# Minibinder variants against a Modestobacter STAS protein

Target, the sulphate transporter/antisigma-factor antagonist STAS from Modestobacter, or possibly one domain of it: MVTSSPSTGPSPVDPSSLAVSVDLPHARVRVAGELDRDSAHHLLEAVEILATRADRSWQLDAADVTFCDAGGLRALTGAHAIAAAHGRSLRLVRRSRPVARLVSLIGEDEVFPPAAPSRRRAARIRCGTTSTP

Starting minibinder, 69 residues: SRRERELWRRARRAAEELAARLIEELGERDLRIDIIARKQAPPLIEIRTRRGIYLVYVDDNDEVRVRRL

Here is the predicted structure of the unmutated complex.
Amino acid sequence: MVTSSPSTGPSPVDPSSLAVSVDLPHARVRVAGELDRDSAHHLLEAVEILATRADRSWQLDAADVTFCDAGGLRALTGAHAIAAAHGRSLRLVRRSRPVARLVSLIGEDEVFPPAAPSRRRAARIRCGTTSTP
Amino acid sequence: SRRERELWRRARRAAEELAARLIEELGERDLRIDIIARKQAPPLIEIRTRRGIYLVYVDDNDEVRVRRL
């Protein structure tokens, strides 16, 4: 087909807003394009696929995110939380300028908080201080 | 959005099941799953392997399909 969609990529007839790639061998997700409230669920669903792997450290590559707003930032926090819910860590190994700007504005620890104990079962054994909350 | 999210979950599940079969039954180890969000259509899922590329998508009848490219 002349200008038909390349069967393997975004179609010129229906341009994509976000592309998310799950690289299972490396426990890595790459995200590219516009990350916002409407596209965020694709990132979260892709990160969830990494849970099929035993790898304890997951990587998120956001170098090709061309637009990121508050909804997109919440998606990054959500991706981090998904990993934590599975007992894993997620590292944002690359960030585009739009992403870096928002993370810097809000604060790294606010976007990617340490695994906060949410209930009685804290995430750690505390020696010599307090046991559990 | 409700119907679209349900169809997407079904497509994702089909892709995950296919990926598991490719790894377990056919020995594929270098497997990449590409999710391509589209503005005017349901998302596409591509499973890229050494043997080829599988496309998982929702057709015009709201059915999840798998096609080898």

The site combined a target strand, Leu18 to Asp23, with a helical face bearing His42, Glu45, Ala46 and Ile49. In the starting model, the binder's first strand paired with the target strand through backbone hydrogen bonds. Its first helix met target Glu45, and the loop after its first strand reached target Asp14, Ser17, Glu34 and His42.

All structures and binding effects described here were computed, and none was measured. Each variant was made from, and compared with, the current lead, meaning the best design up to that point.

## The first helix, the paired strand and its loops

The edit p.Trp8Arg replaced a tryptophan in the binder's first helix that lay against target Glu45 and hydrogen-bonded to it. When it was introduced, the predicted complex was weaker, and the starting design remained the lead. The variant could not be placed reliably on the target. Arginine might seem a natural partner for glutamate, but its charge apparently did not make up for the broad, rigid surface of the indole ring.

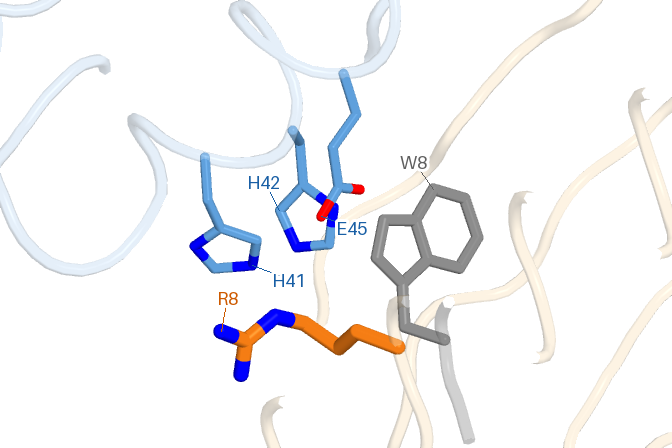
Binder edit p.Trp8Arg, with the old side chain in gray, the new one in orange, and target His41, His42 and Glu45 in blue. These views use one predicted model apiece and draw its polar contacts as dashes; only those that persist from model to model count as bonds in the text.

In the loop after the paired strand, p.Lys39Gln removed a binder lysine that touched target Ser17 and formed a salt bridge with target Glu34. Against the target, this variant was predicted to perform worse than the current lead and was dropped. No dependable arrangement of the chains emerged. Glutamine is shorter than lysine and uncharged, so either reach or charge may have mattered near this acidic part of the target.

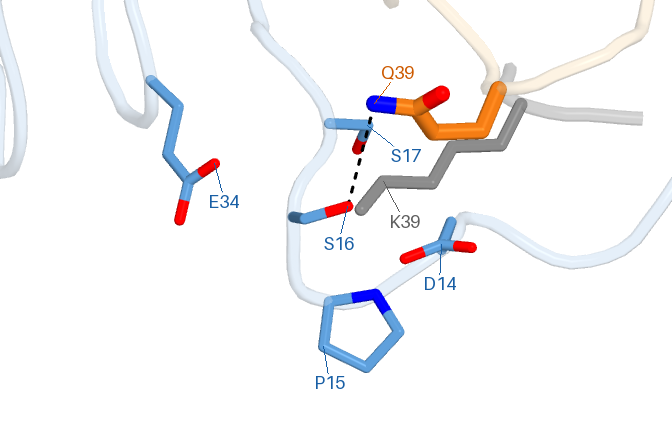
Binder edit p.Lys39Gln with target Asp14, Ser16, Ser17 and Glu34.

Within the strand, p.Ile33Tyr changed a binder residue whose backbone paired with target Val22 while its side chain rested on target Ile49. The modeling suggested that the edit loosened binding relative to the current lead, so Ile33 stayed. The tyrosine's contacts remained uncertain. Isoleucine is compact and favors strands, and a long ring ending in a hydroxyl probably fitted poorly in the nonpolar space between the target's strand and helix.

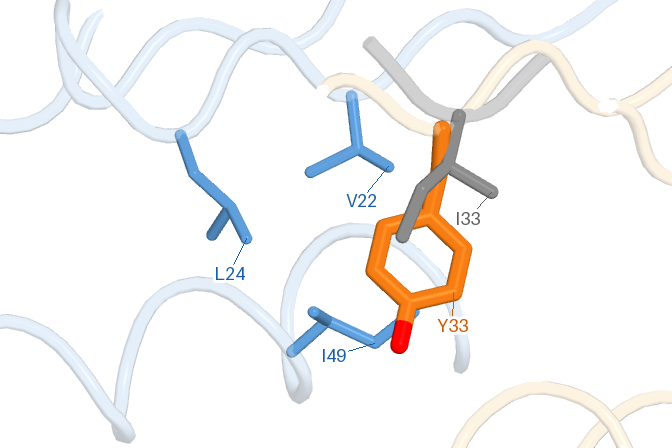
Binder edit p.Ile33Tyr with target Val22, Leu24 and Ile49.

One variant combined p.Leu31Ala and p.Ala37Leu, at opposite ends of that strand. Binder Leu31, in the preceding loop, only grazed target Val22 through Pro25. Binder Ala37 made backbone hydrogen bonds with target Ser17 and Leu18 and sat against Leu18 and His42. The computed effect on binding, judged against the current lead, was a reduction, and neither edit was kept. The model gave no trustworthy placement. Lost nonpolar surface at position 31 or crowding at position 37 could have been responsible, and the pair did not separate them.

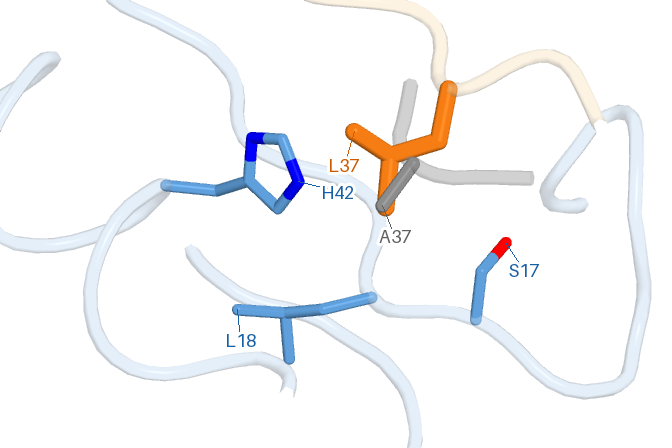
Binder edit p.Ala37Leu with target Ser17, Leu18 and His42.

The pair p.Ile33Met and p.Lys39Ile altered both the binder isoleucine by target Val22 and Ile49 and the lysine by target Ser17 and Glu34. With both present, the binder's hold was expected to loosen, and the current lead stood. The bound geometry was unresolved. Methionine is more flexible than isoleucine, while isoleucine at position 39 put an uncharged, branched group in polar surroundings. Either change might have carried the cost.

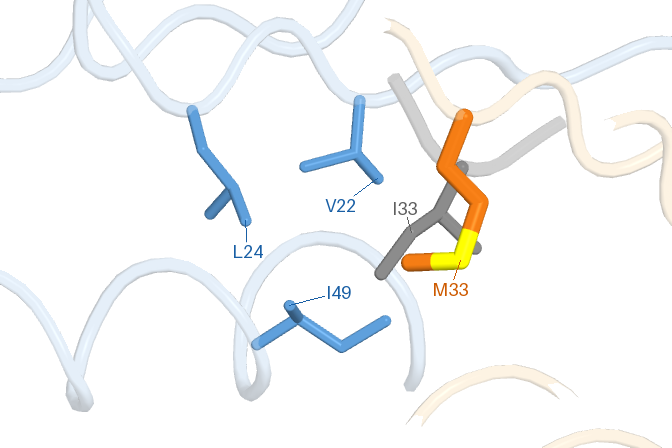
Binder edit p.Ile33Met with target Val22, Leu24 and Ile49.

## The periphery and the patch around target His42

At the binder's C-terminus, p.Leu69His replaced a leucine that had no persistent contact with the target. When it was introduced, the predicted complex was about as tight as that of the current lead, and the edit was not adopted. Histidine found no lasting partner either, which probably explains why the change in polarity mattered so little.

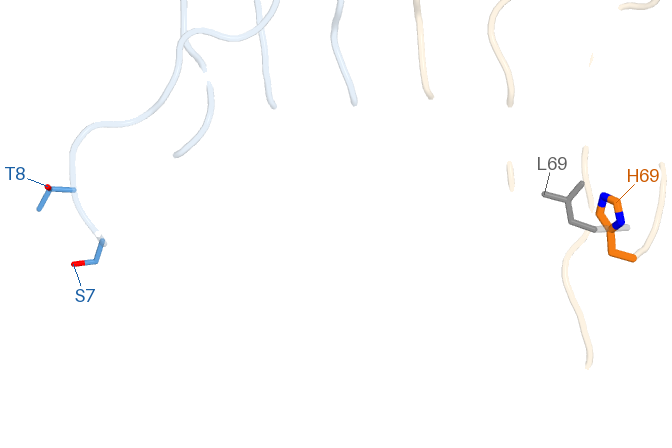
Binder edit p.Leu69His with target Ser7 and Thr8.

The edit p.Ala37Ser added a hydroxyl to the small binder side chain that sat against target Leu18 and His42. This variant performed worse than the current lead in the predictions, and alanine was retained. No convincing complex was obtained. Burying a hydroxyl without a hydrogen-bond partner is costly, so the position may have needed something both small and nonpolar. That reading also fitted the earlier variant containing Leu37.

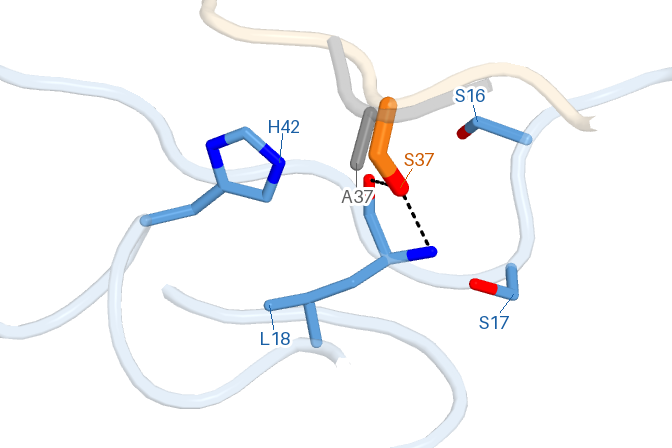
Binder edit p.Ala37Ser with target Ser16, Ser17, Leu18 and His42.

In the binder's third strand, p.Ile53Tyr changed a residue that did not consistently reach the target. The modeled complex suggested essentially unchanged binding versus the current lead, which was kept. Tyrosine made no regular contact either, although the binder shifted on the target and its Lys39 lost the salt bridge to target Glu34. That bridge therefore seemed dispensable in this arrangement, and its loss may not fully explain the result of p.Lys39Gln.

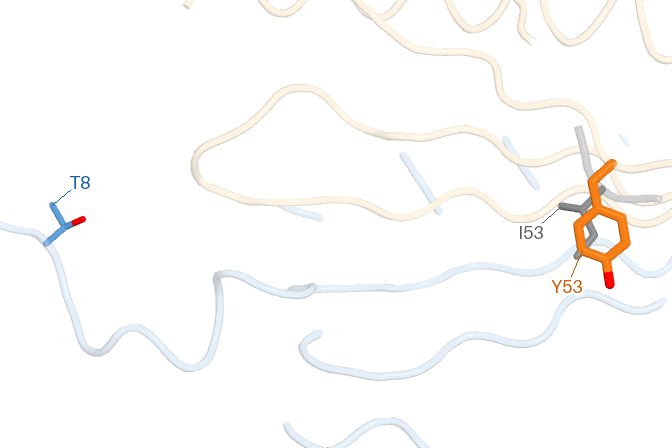
Binder edit p.Ile53Tyr with target Thr8.

The edits p.Trp8Lys and p.Pro43Glu came together, replacing the binder tryptophan on target Glu45 and a loop proline that leaned on target His42. Their predicted effect, judged against the current lead, was a reduction in binding, and both were discarded. The new side chains could not be located with confidence. The result agreed with the idea that a flexible cation substituted poorly for Trp8, but losing the proline's rigidity and packing could equally have contributed.

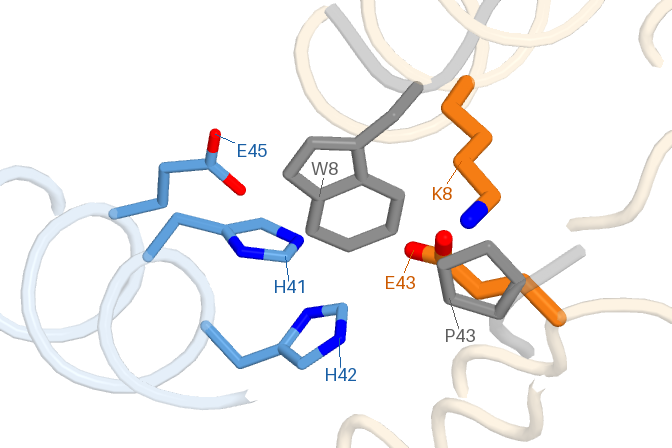
Binder edits p.Trp8Lys and p.Pro43Glu with target His41, His42 and Glu45.

With p.Leu69Gln, an amide took the place of the binder's terminal leucine, which lacked a stable target partner. With glutamine present, the binder's hold was expected to stay about the same, so the current lead did not change. The binder settled in a different position, but Gln69 still formed no lasting contact. Both substitutions here suggested that the terminal side chain contributed little.

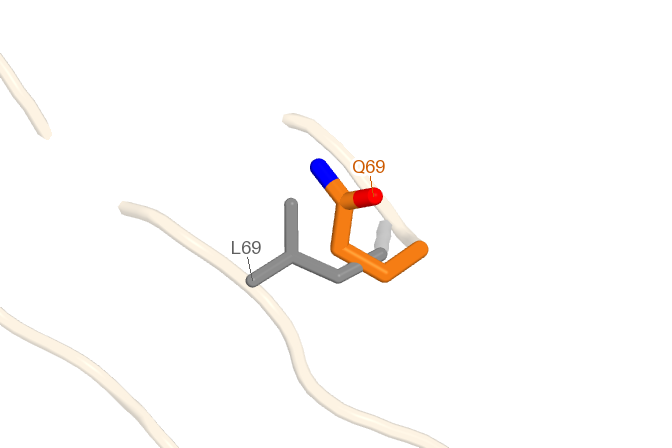
Binder edit p.Leu69Gln, with the old binder overlaid on the new pose and no target residue near enough to draw.

## Around target Leu24 and Ile49

The edit p.Ala19Ile enlarged an alanine in the binder's first helix that had made no sustained target contact. When it was introduced, the predicted complex was tighter, and this variant became the current lead. Ile19 just brushed target Ile49. The larger side chain may have extended the nonpolar patch that binder Ile33 already covered, or steadied the binder's helix against its own sheet. So light a contact did not by itself explain the gain.

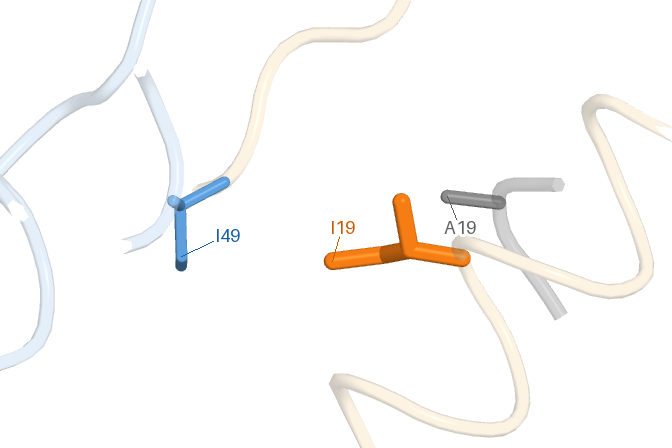
Binder edit p.Ala19Ile with target Ile49.

In the lead carrying Ile19, binder Leu31 lay against target Leu24 and shared a backbone hydrogen bond with it. The edit p.Leu31Gln substituted a polar side chain of similar size. Against the target, this variant was predicted to perform worse than the current lead and was set aside. Its binding mode was uncertain. Glutamine can make the same backbone bond as leucine, so the loss more likely came from giving up a nonpolar side-chain contact.

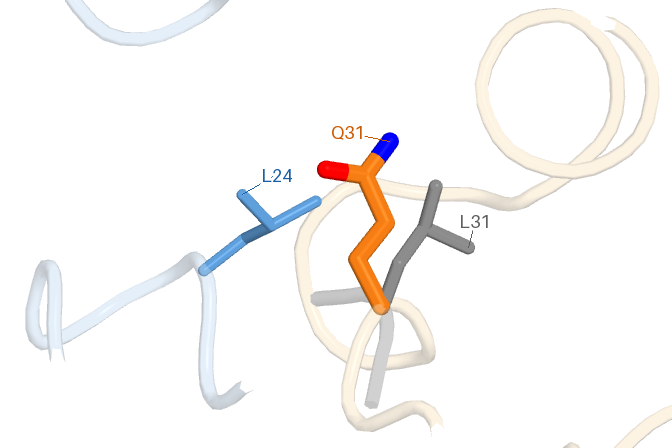
Binder edit p.Leu31Gln with target Leu24.

Another variant joined p.Leu31Lys with p.Lys39Arg. Binder Leu31 adjoined target Leu24, while Lys39 in this lead touched target Ser16, bridged to Glu34 and hydrogen-bonded through its backbone to Asp14. The modeling suggested that the pair greatly loosened binding versus the current lead, and neither edit went forward. No reliable structure of the complex resulted. Arginine preserved the charge at position 39, making a charged lysine beside target Leu24 the likelier cause, although neither edit was tried alone.

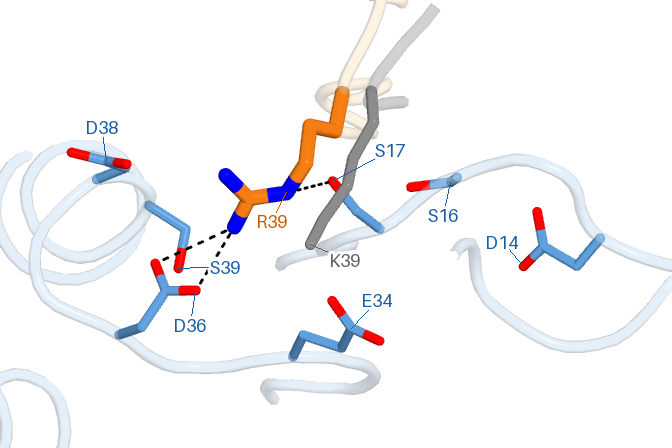
Binder edit p.Lys39Arg with nearby target residues, including Asp14, Ser16, Ser17 and Glu34.

At the start of the paired strand, p.Arg32Gln replaced a binder arginine that made only glancing contact with target Val22 and Asp23. Its computed effect on binding, judged against the current lead, was an improvement, and Gln32 was carried forward with Ile19. Glutamine touched the same residues just as lightly. Farther along, binder Arg38 gained contact with target Ser17, and binder Ala37 lost its packing against target Leu18. The shorter, neutral side chain may have let the strand settle differently, but the contacts offered no clear explanation.

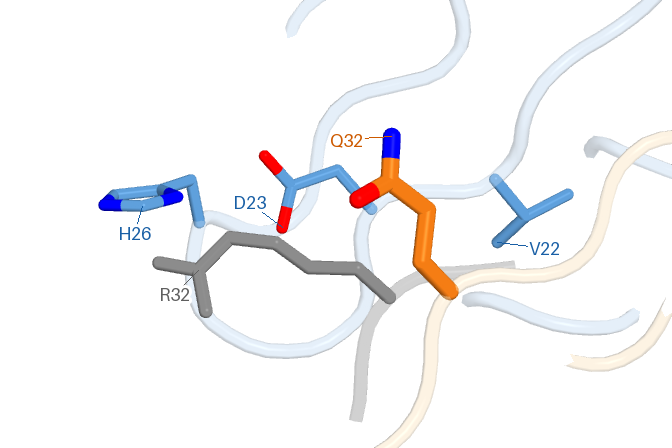
Binder edit p.Arg32Gln with target Val22, Asp23 and His26.

The edit p.Leu31Trp placed a large aromatic residue where the binder's leucine met target Leu24 through both backbone and side chain. With tryptophan present, the binder's hold was expected to loosen sharply, and the current lead kept Leu31. The model did not settle on a credible complex. Hydrophobic character alone appeared insufficient here, perhaps because the rigid indole was too bulky to let the backbones meet.

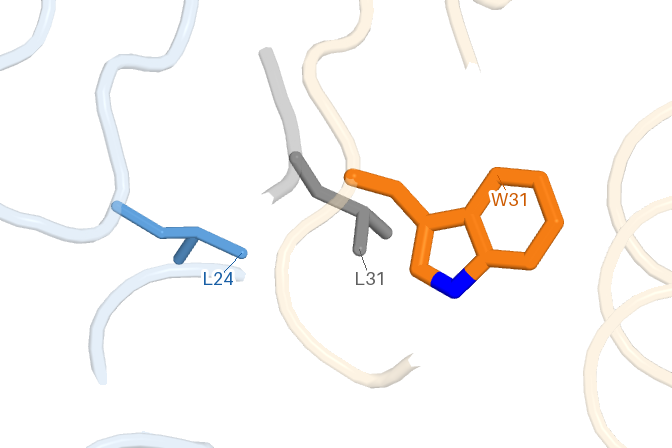
Binder edit p.Leu31Trp with target Leu24.

## The target's helical face and the Leu24 edge

The edits p.Arg12Tyr and p.Glu16Arg lay one turn apart on the binder's first helix. Arg12 had rested against target Glu45 and formed a salt bridge with it, whereas Glu16 had no consistent target contact. When both were introduced, the predicted complex was much tighter, and the variant became the current lead.

Tyr12 hydrogen-bonded to target His42 and lay across His42 and Glu45, while Arg16 took over the salt bridge to Glu45. Hydrogen bonds also appeared from binder Arg5 to target His41 and from binder Gln32 to target Asp23. The pair plausibly added aromatic packing while preserving a charge partner for Glu45 and removing a nearby negative charge. Neither edit could be credited separately.

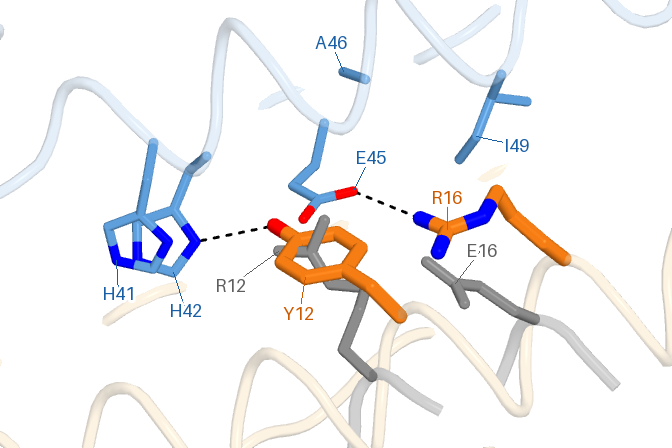
Binder edits p.Arg12Tyr and p.Glu16Arg with target His41, His42, Glu45, Ala46 and Ile49.

On that background, p.Leu31Arg exchanged the binder leucine, still backbone-paired with target Leu24 and nestled against it, for a long cation. Against the target, this variant was predicted to perform far worse than the current lead and was not kept. The binder shifted, and Arg31 only skimmed target Leu24 and Pro25, without the backbone bond. Binder Arg5 lost its hydrogen bond to target His41, and binder Ile19 and Asp30 lost their packing against target Ile49 and Pro25, respectively. Together with the other substitutions here, this suggested that a well-fitted leucine helped seat the wider interface.

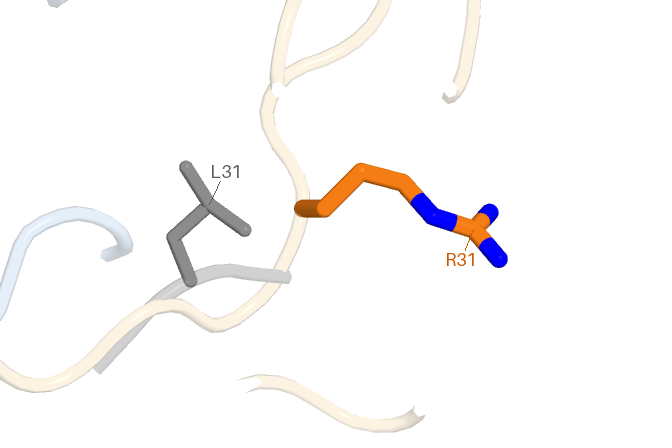
Binder edit p.Leu31Arg, with the old binder superposed on the new pose and no target residue within drawing range.

## The whole interface

The best design carried p.Arg12Tyr, p.Glu16Arg, p.Ala19Ile and p.Arg32Gln. Its predicted binding was far better than that of the start, and its interface was modeled with confidence.

Best design: SRRERELWRRAYRAARELIARLIEELGERDLQIDIIARKQAPPLIEIRTRRGIYLVYVDDNDEVRVRRL

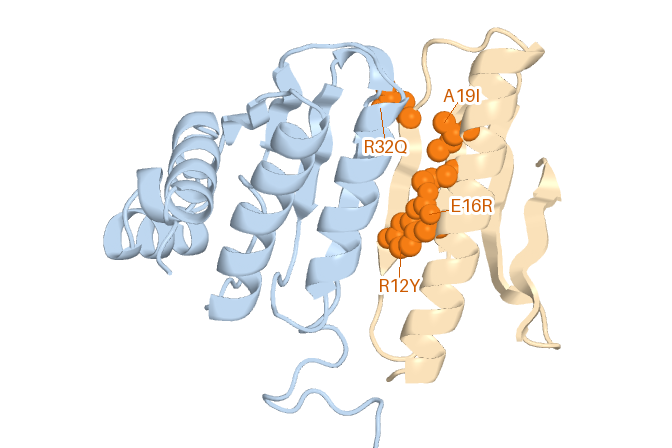
The final complex, with the target in pale blue, the binder in pale orange and the side chains that differ from the start as orange spheres.

The predictions favored a binder that paired along the target's strand, with backbone hydrogen bonds from binder Leu31, Ile33, Ile35 and Ala37 to target Leu24, Val22, Val20 and Leu18, respectively. The preferred side chains were nonpolar and of a particular size: leucine at 31 against target Leu24, branched isoleucine at 33 among target Val22, Leu24 and Ile49, and small alanine at 37 against target His42. Binder Ile35 covered target Val20 but was never varied. Neutral glutamine did better than arginine at position 32, even beside target Asp23.

On the binder's helix, the predictions favored aromatic Trp8 by target His41 and His42, the combination of Tyr12 and Arg16 around target His42 and Glu45, and isoleucine at 19 reaching target Ile49. At the margins, binder Arg5 bonded to target His41, Asp30 met target Pro25, and Arg38 formed a salt bridge with target Asp14. Lysine remained preferred at 39, where it ended up against target Ser16.

The changes to avoid, according to the predictions, were polar, charged or oversized residues at binder position 31, tyrosine at 33, serine at 37, glutamine at 39 and a cation in place of Trp8. The edits at positions 53 and 69, outside the interface, made little predicted difference.